Student: How does a binder grip a helical surface where water-loving carboxylates and amides sit beside greasy side chains? That is the problem on this DUF4404 domain-containing protein from Oceanospirillaceae.

The target sequence is: MPETAIKEQLQALHQALGEHPELDNETKQLMQQVAQDIENMEQGDASDIAAGLKEQVIHFDNDHPTLAAVVRQIIDTLGRIGV

The starting binder, a nanobody, is: EVQLVESGGGLVQPGGSLRLSCAASGFLAYMIRRIHWVRRAPGKGEELVARLNRSKDTTYYADSVKGRFTISADISKNTAYLQMNSLRVEDTAVYYCARANFKNFYSDDVSGFTHWGQGTLVTVSS

Predicted complex (target, then binder):
Amino acid sequence: MPETAIKEQLQALHQALGEHPELDNETKQLMQQVAQDIENMEQGDASDIAAGLKEQVIHFDNDHPTLAAVVRQIIDTLGRIGV
Amino acid sequence: EVQLVESGGGLVQPGGSLRLSCAASGFLAYMIRRIHWVRRAPGKGEELVARLNRSKDTTYYADSVKGRFTISADISKNTAYLQMNSLRVEDTAVYYCARANFKNFYSDDVSGFTHWGQGTLVTVSS
Repeated sequence: MPETAIKEQLQALHQALGEHPELDNETKQLMQQVAQDIENMEQGDASDIAAGLKEQVIHFDNDHPTLAAVVRQIIDTLGRIGV
Repeated sequence: EVQLVESGGGLVQPGGSLRLSCAASGFLAYMIRRIHWVRRAPGKGEELVARLNRSKDTTYYADSVKGRFTISADISKNTAYLQMNSLRVEDTAVYYCARANFKNFYSDDVSGFTHWGQGTLVTVSS
């Protein structure tokens, strides 16, 4: 049930963004754009989004580890949808 | 930070060819798989020239460029291209690559596109 999992993970993403008021607004807006794209993705998009996020998630590891963990869960779920 | 950077513009004679590049970086770099080329000719508004959906392998071209221009992407480089052949004086414009969010991807209204490069100038003149 990857589609149910992704919906829950997007909710977790929104919560994690709210719990980090020190995170700059541009980064929050970028992650909100990612969430909107996931909500509106078509067949074939999941693997493309996952690959792009995988290149970028490491930048959160030290400063925002909870956010990085949520993004990695999203990456894993998108990988399953794309199979 | 999201960046779109166009390159490859220049001066070319009518009938010539140019290839424009659009390099994407940042968290939205996957957008190169769903990218638009838009141009603004002198004294004119913005015209959607081409649209690529790489996930579905579909393209759109404005009637004014169909058969002469080809949009493509190199996923490994996060770079999209616009191959422009048989150039005409009326193709003179600043060319931009731009992203719409997926909800609005198929819209003809470019005013809602969320991210734009700085543009690259193409001048077609003898």

Tutor: Every structure and outcome here is computed, by predicting the complex and assessing its interface, and none is measured. Each step makes swaps in the parent sequence, the best binder so far. Numbering runs sequentially along each chain, without an antibody scheme.

Student: Take isoleucine in place of Gly26, which grazes target Gln56, and tyrosine in place of Phe102, which lies against target Asp37, Asn40, Met41, Asp45 and Ile49. Worth it?

Tutor: Probably not; binding is predicted to fall sharply, and no reliable pose emerges. CDR1 may need glycine's flexibility, or the added hydroxyl may crowd CDR3's contact.

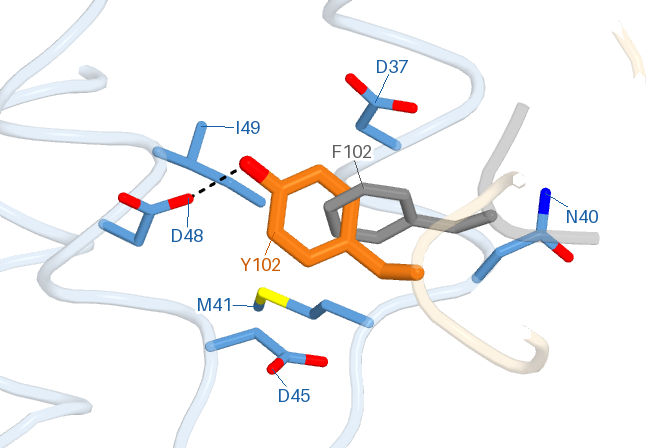
Tyrosine (orange) in place of binder Phe102 (gray), with target residues including Asp37, Met41 and Asp45 (blue). Dashes in these pictures mark polar contacts in a single prediction; the text goes by what most predictions agree on, which may be fewer bonds.

Student: In CDR2, Asn53 brushes target Glu42 and Arg54 has no lasting contact. How does affinity change with lysine in place of Asn53 and glutamine in place of Arg54?

Tutor: Predicted affinity rises, and both swaps enter the parent sequence. Lys53 forms salt bridges with target Glu42 and Asp45, while Gln54 stays unengaged. The pair probably helps by moving a positive charge to where the acids can reach it.

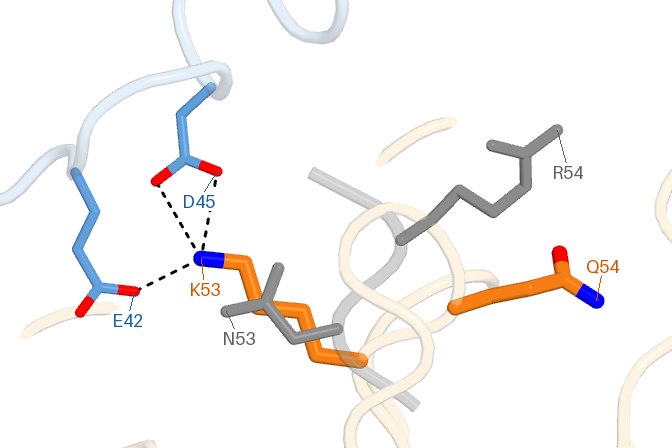
Lysine and glutamine in place of binder Asn53 and Arg54, with target Glu42 and Asp45.

Student: Assume tyrosine in place of Arg34, CDR1's salt bridge to target Asp45 and Asp48, and arginine in place of Lys56, which hydrogen-bonds to target Gln43's backbone. Does binding drop?

Tutor: No, it's predicted to stay about level, so the parent sequence stands. Tyr34 rests against both aspartates and hydrogen-bonds to them, perhaps making up for the salt bridges. Arg56 finds no steady partner.

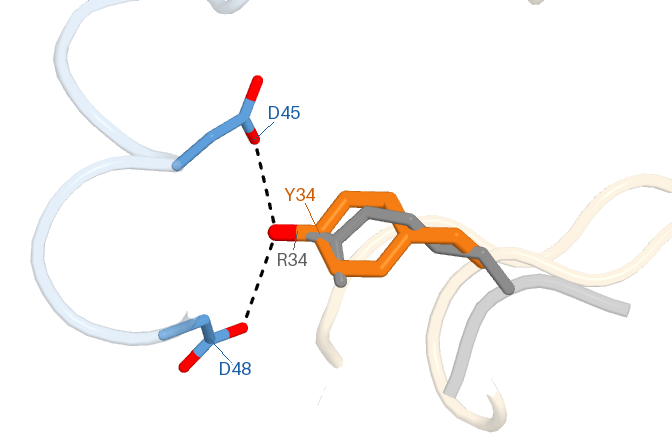
Tyrosine in place of binder Arg34, with target Asp45 and Asp48.

Student: Binder Leu28 nestles against target Leu30, Gly52 and Leu53. Gain, loss or no change from isoleucine in place of Leu28, with histidine in place of the salt-bridging Arg34?

Tutor: A large predicted loss. Ile28 only skims target Leu30, and His34 hydrogen-bonds to target Asp48 without either salt bridge. Branching near the backbone may fit this patch poorly, and histidine is short and mostly uncharged.

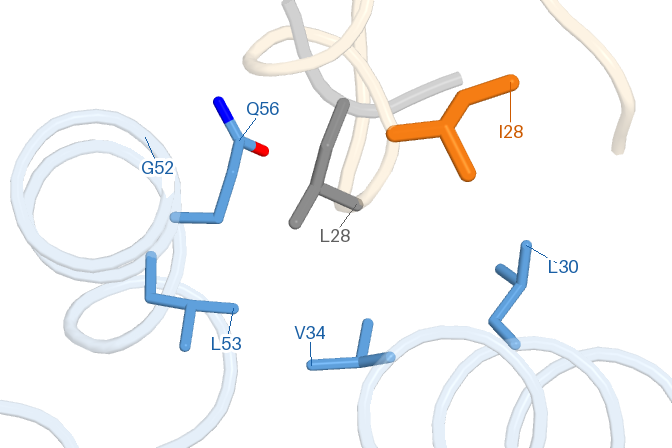
Isoleucine in place of binder Leu28, with target Leu30, Gly52 and Leu53.

Student: Is there an affinity gain from arginine in place of Lys53, paired with target Glu42 and Asp45, plus leucine in place of Phe102, whose contacts span target Asp37 to Ile49?

Tutor: No, predicted affinity is reduced. Arg53 keeps both bridges, while Leu102 keeps most contacts but loses target Ile49. Leucine may fill that space less well than a ring.

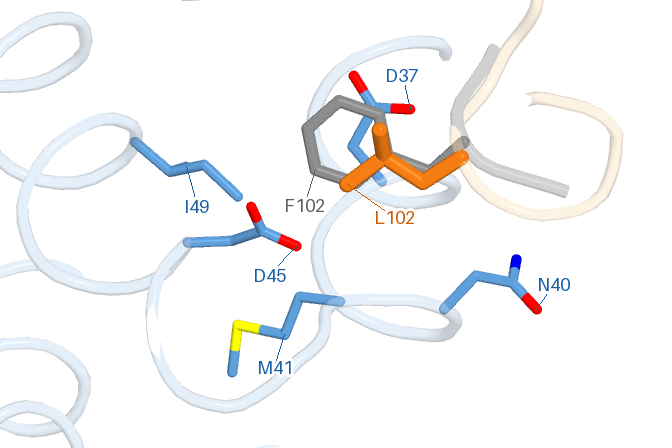
Leucine in place of binder Phe102, with target Asp37, Met41 and Ile49.

Student: In CDR3, Lys103 touches target Asn40 and Thr114 touches target Gln33. Consider serine in place of Lys103, glutamine in place of Thr114 and tyrosine in place of the aspartate-pairing Arg34. Worthwhile?

Tutor: Probably not; much weaker binding is expected. Ser103 retains its contact and Gln114 hydrogen-bonds to target Gln33, but Tyr34 reaches only target Asp45, and neighbouring CDR1 contacts shift. That rearrangement may be costly, though no single swap can be blamed.

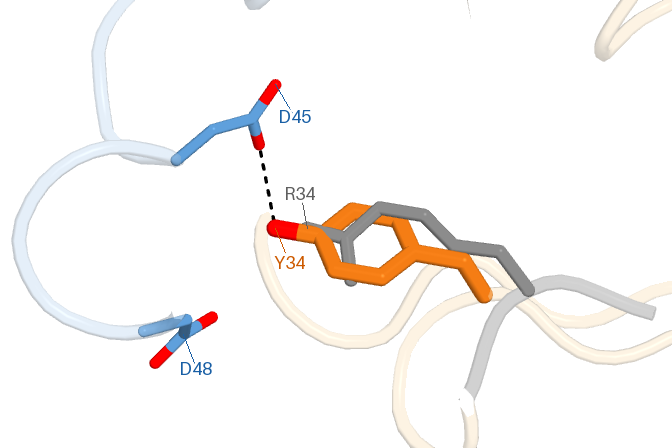
Tyrosine in place of binder Arg34, with target Asp45 and Asp48.

Student: What follows from valine in place of Gly26, now grazing target Leu30, tyrosine in place of Leu28, on the greasy patch, and isoleucine in place of Asn101, which hydrogen-bonds to target Gln36?

Tutor: Predicted affinity falls steeply, with no dependable pose. Extra bulk in CDR1 could be responsible, as could losing a polar side chain in CDR3.

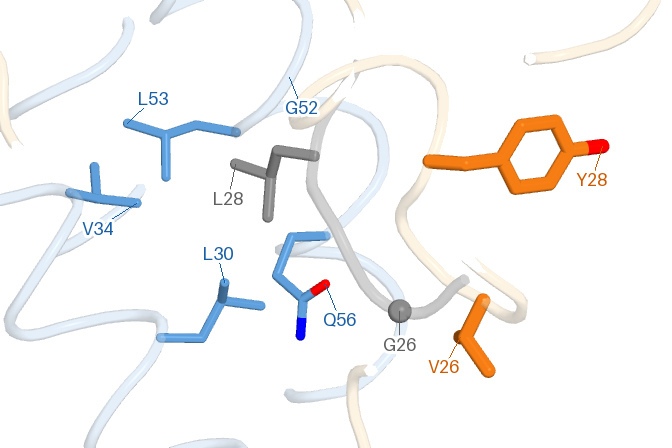
Tyrosine and valine in place of binder Leu28 and Gly26, overlaid on the earlier pose with target Leu30, Leu53 and Gln56.

Student: Suppose serine in place of Ala29, which has no regular partner, and arginine in place of Lys56, bonded to target Gln43's backbone. Is binding predicted to drop?

Tutor: No, it's predicted to rise, and both join the parent sequence. Ser29 hydrogen-bonds to target Glu55, Arg56 merely brushes target Gln43, and binder Arg34 trades target Asp48 for Glu42. The small hydroxyl meeting a carboxylate is the likelier benefit, although this step doesn't isolate it.

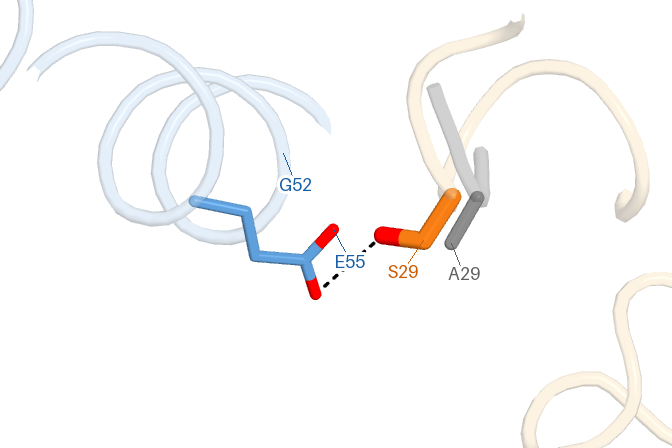
Serine in place of binder Ala29, with target Gly52 and Glu55.

Student: Gain, loss or no change from alanine in place of Ser29, target Glu55's partner, and glycine in place of Lys103, now lightly touching target Asn40?

Tutor: A predicted loss. The bond to target Glu55 disappears, while Gly103 still skims target Asn40. The missing hydroxyl or a floppier CDR3 could explain it.

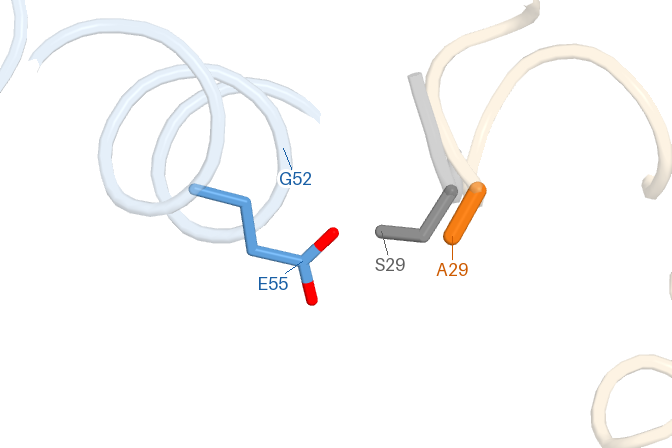
Alanine in place of binder Ser29, with target Gly52 and Glu55.

Student: Does affinity improve with asparagine in place of Leu28, against the target's leucines, and arginine in place of Asn101, bonded to target Gln36?

Tutor: No, computed affinity is greatly reduced, and the binder has no convincing placement. An amide probably suits the greasy patch badly, and arginine may be too long for its spot.

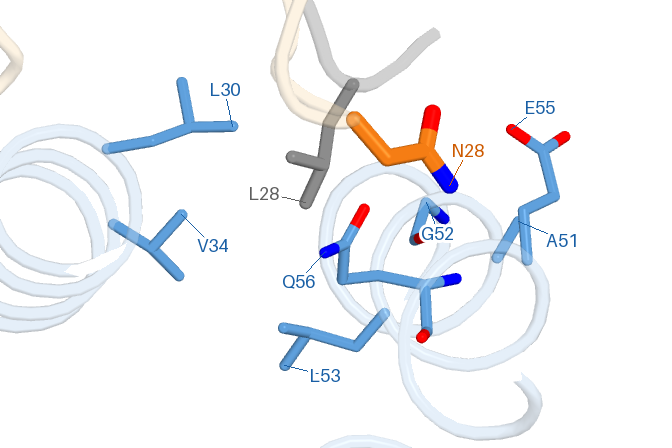
Asparagine in place of binder Leu28, overlaid on the earlier pose with target Leu30, Val34 and Leu53.

Student: How about alanine in place of Ser29, bonded to target Glu55, with isoleucine in place of Thr114, against target Gln33? Worth making?

Tutor: Probably not; a large fall is predicted. Ile114 still touches target Gln33, but Ala29 makes no hydrogen bond, and binder Leu28 loses target Leu53. Either missing hydroxyl may matter; the contacts don't explain so large a fall.

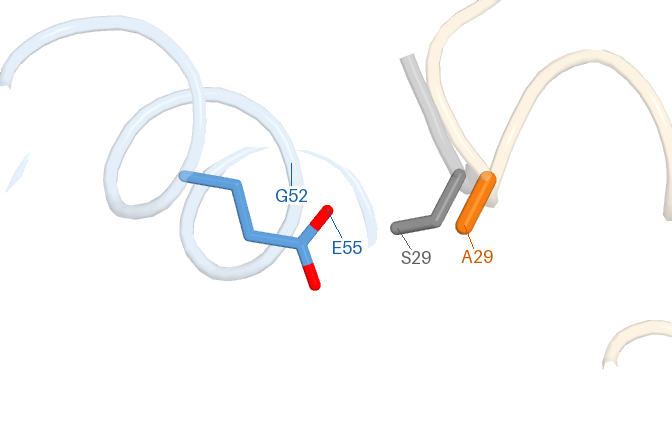
Alanine in place of binder Ser29, with target Gly52 and Glu55.

Student: Binder Arg33 pairs with target Asp48, Arg34 with target Glu42 and Asp45, and Asn101 with target Gln36. Describe the effect of lysine in place of Arg33, tyrosine in place of Arg34 and threonine in place of Asn101.

Tutor: Predicted affinity rises, and the parent sequence takes all three. Lys33 preserves its salt bridge, Tyr34 hydrogen-bonds to target Asp45 and Asp48, and Thr101 keeps its bond while fitting against target Gln33 and Gln36. Together they seem to add packing while keeping polar groups satisfied.

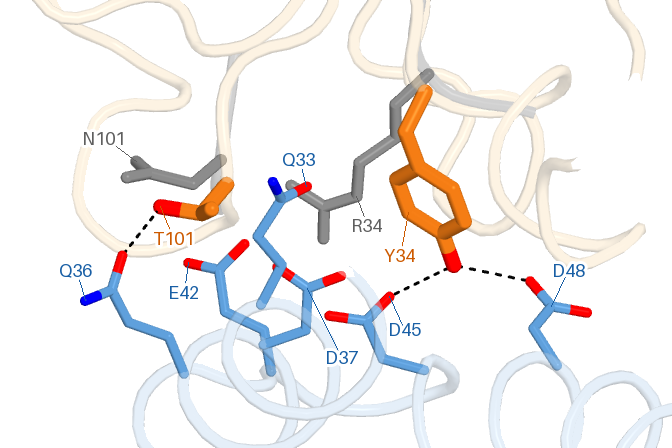
Tyrosine and threonine in place of binder Arg34 and Asn101, with target Gln33, Gln36, Asp45 and Asp48.

Student: Assume leucine in place of Phe102, against target Asp37, Asn40, Met41 and Asp45, and glutamine in place of Thr114, against target Gln33. Does binding drop?

Tutor: Yes, it's predicted to drop a long way. Both positions keep their partners, though binder Tyr106 stops resting on target Glu42, so the contacts explain little.

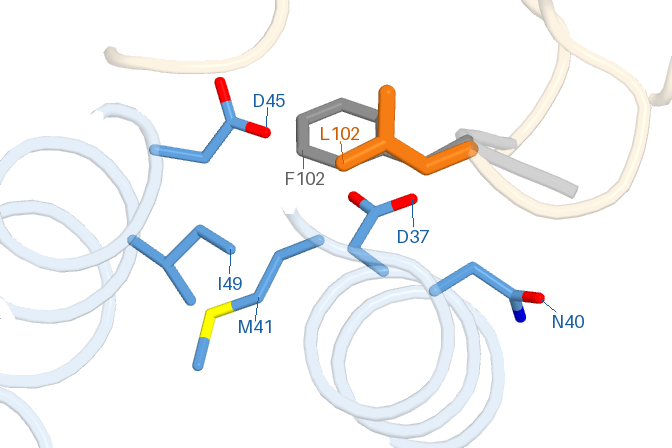
Leucine in place of binder Phe102, with target Asp37, Asn40, Met41 and Asp45.

Student: Take leucine in place of Ser29, bonded to target Glu55, and valine in place of Thr101, bonded to target Gln36. Gain, loss or neither?

Tutor: A heavy predicted loss, without a trustworthy pose. Valine mimics threonine's shape, but both swaps remove hydroxyls, which probably leaves greasy groups facing polar partners.

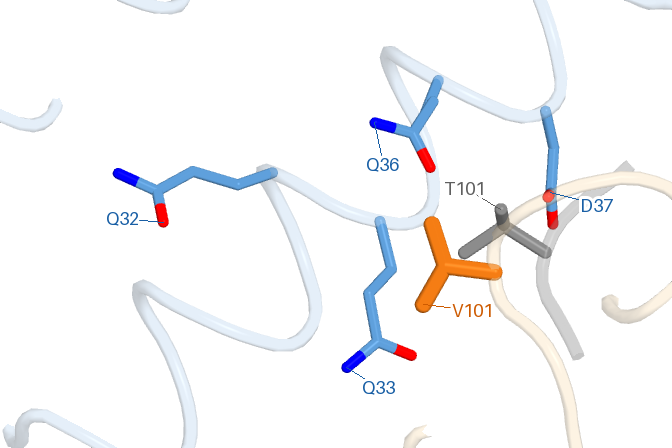
Valine in place of binder Thr101, overlaid on the earlier pose with target Gln33 and Gln36.

Student: Binder Arg99 bridges to target Asp37 and hydrogen-bonds to target Gln33; Lys103 lies along target Gln36 and Asn40. Do glycine in place of Arg99 and glutamine in place of Lys103 raise affinity?

Tutor: No, modelled affinity is far lower, and the pose is uncertain. Losing arginine's charge pairing is a plausible cause, though the other swap may contribute.

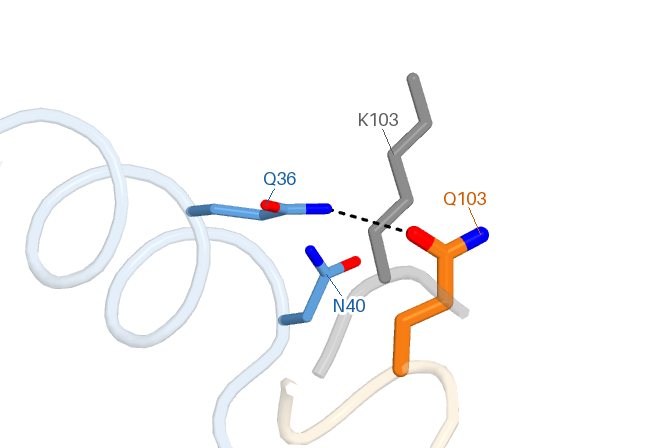
Glutamine in place of binder Lys103, with target Gln36 and Asn40.

Student: Consider asparagine in place of Lys53, paired with target Glu42 and Asp45, plus aspartate in place of Thr101 and proline in place of Lys103, both touching target Gln36. Worth it?

Tutor: Probably not; predicted binding falls sharply, with no credible pose. The starting binder docks with Asn53, so suspicion leans toward aspartate approaching target Asp37 or proline constraining CDR3.

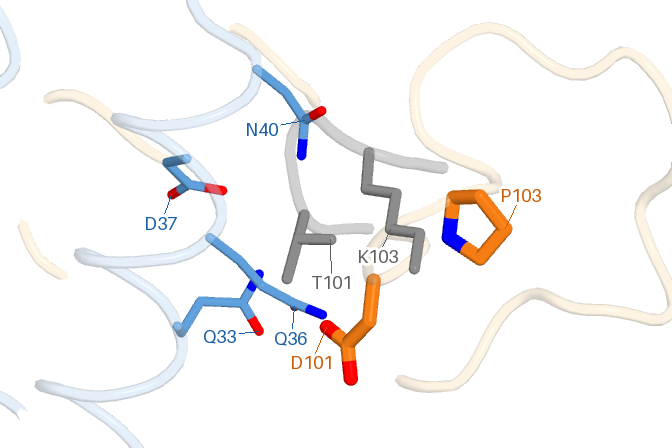
Aspartate and proline in place of binder Thr101 and Lys103, with target Gln33, Gln36, Asp37 and Asn40.

Student: Which design comes out best overall?

Tutor: The one carrying Ser29, Lys33, Tyr34, Lys53, Gln54, Arg56 and Thr101. It has a confidently modelled interface and is predicted to bind far better than the start.

Its sequence is: EVQLVESGGGLVQPGGSLRLSCAASGFLSYMIKYIHWVRRAPGKGEELVARLKQSRDTTYYADSVKGRFTISADISKNTAYLQMNSLRVEDTAVYYCARATFKNFYSDDVSGFTHWGQGTLVTVSS

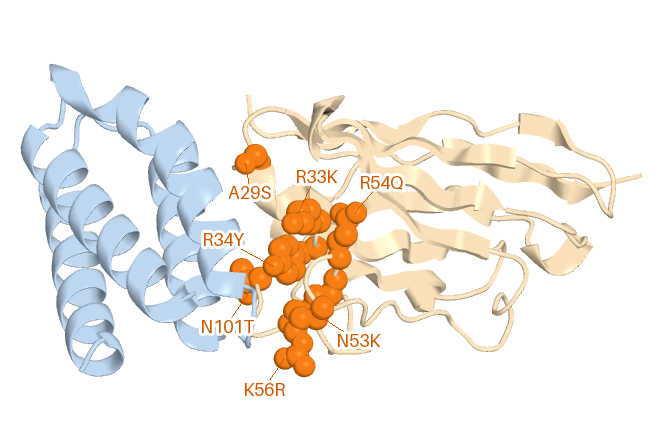
The final complex, with the target pale blue, the binder pale orange and side chains that differ from the start as orange spheres.

Student: So what does this target want from a binder?

Tutor: The predictions favor positive charges that reach its acids: Lys33 at target Asp48, Lys53 at target Glu42 and Asp45, and Arg99 at target Asp37. They favor small hydroxyls, with Ser29 at target Glu55 and Thr101 at target Gln36. Binder Tyr30, Tyr34 and Tyr106 both cover carboxylates and hydrogen-bond to them, although designs with Tyr34 vary with the accompanying swaps.

For packing, they favor Leu28 on the patch around target Leu53, Phe102 beside target Met41, and Thr114 against target Gln33. They disfavor reshaping those three, removing the small hydroxyls, enlarging binder Gly26, or replacing binder Arg99 or Lys103. Because every step combines swaps, each single-position preference remains an inference.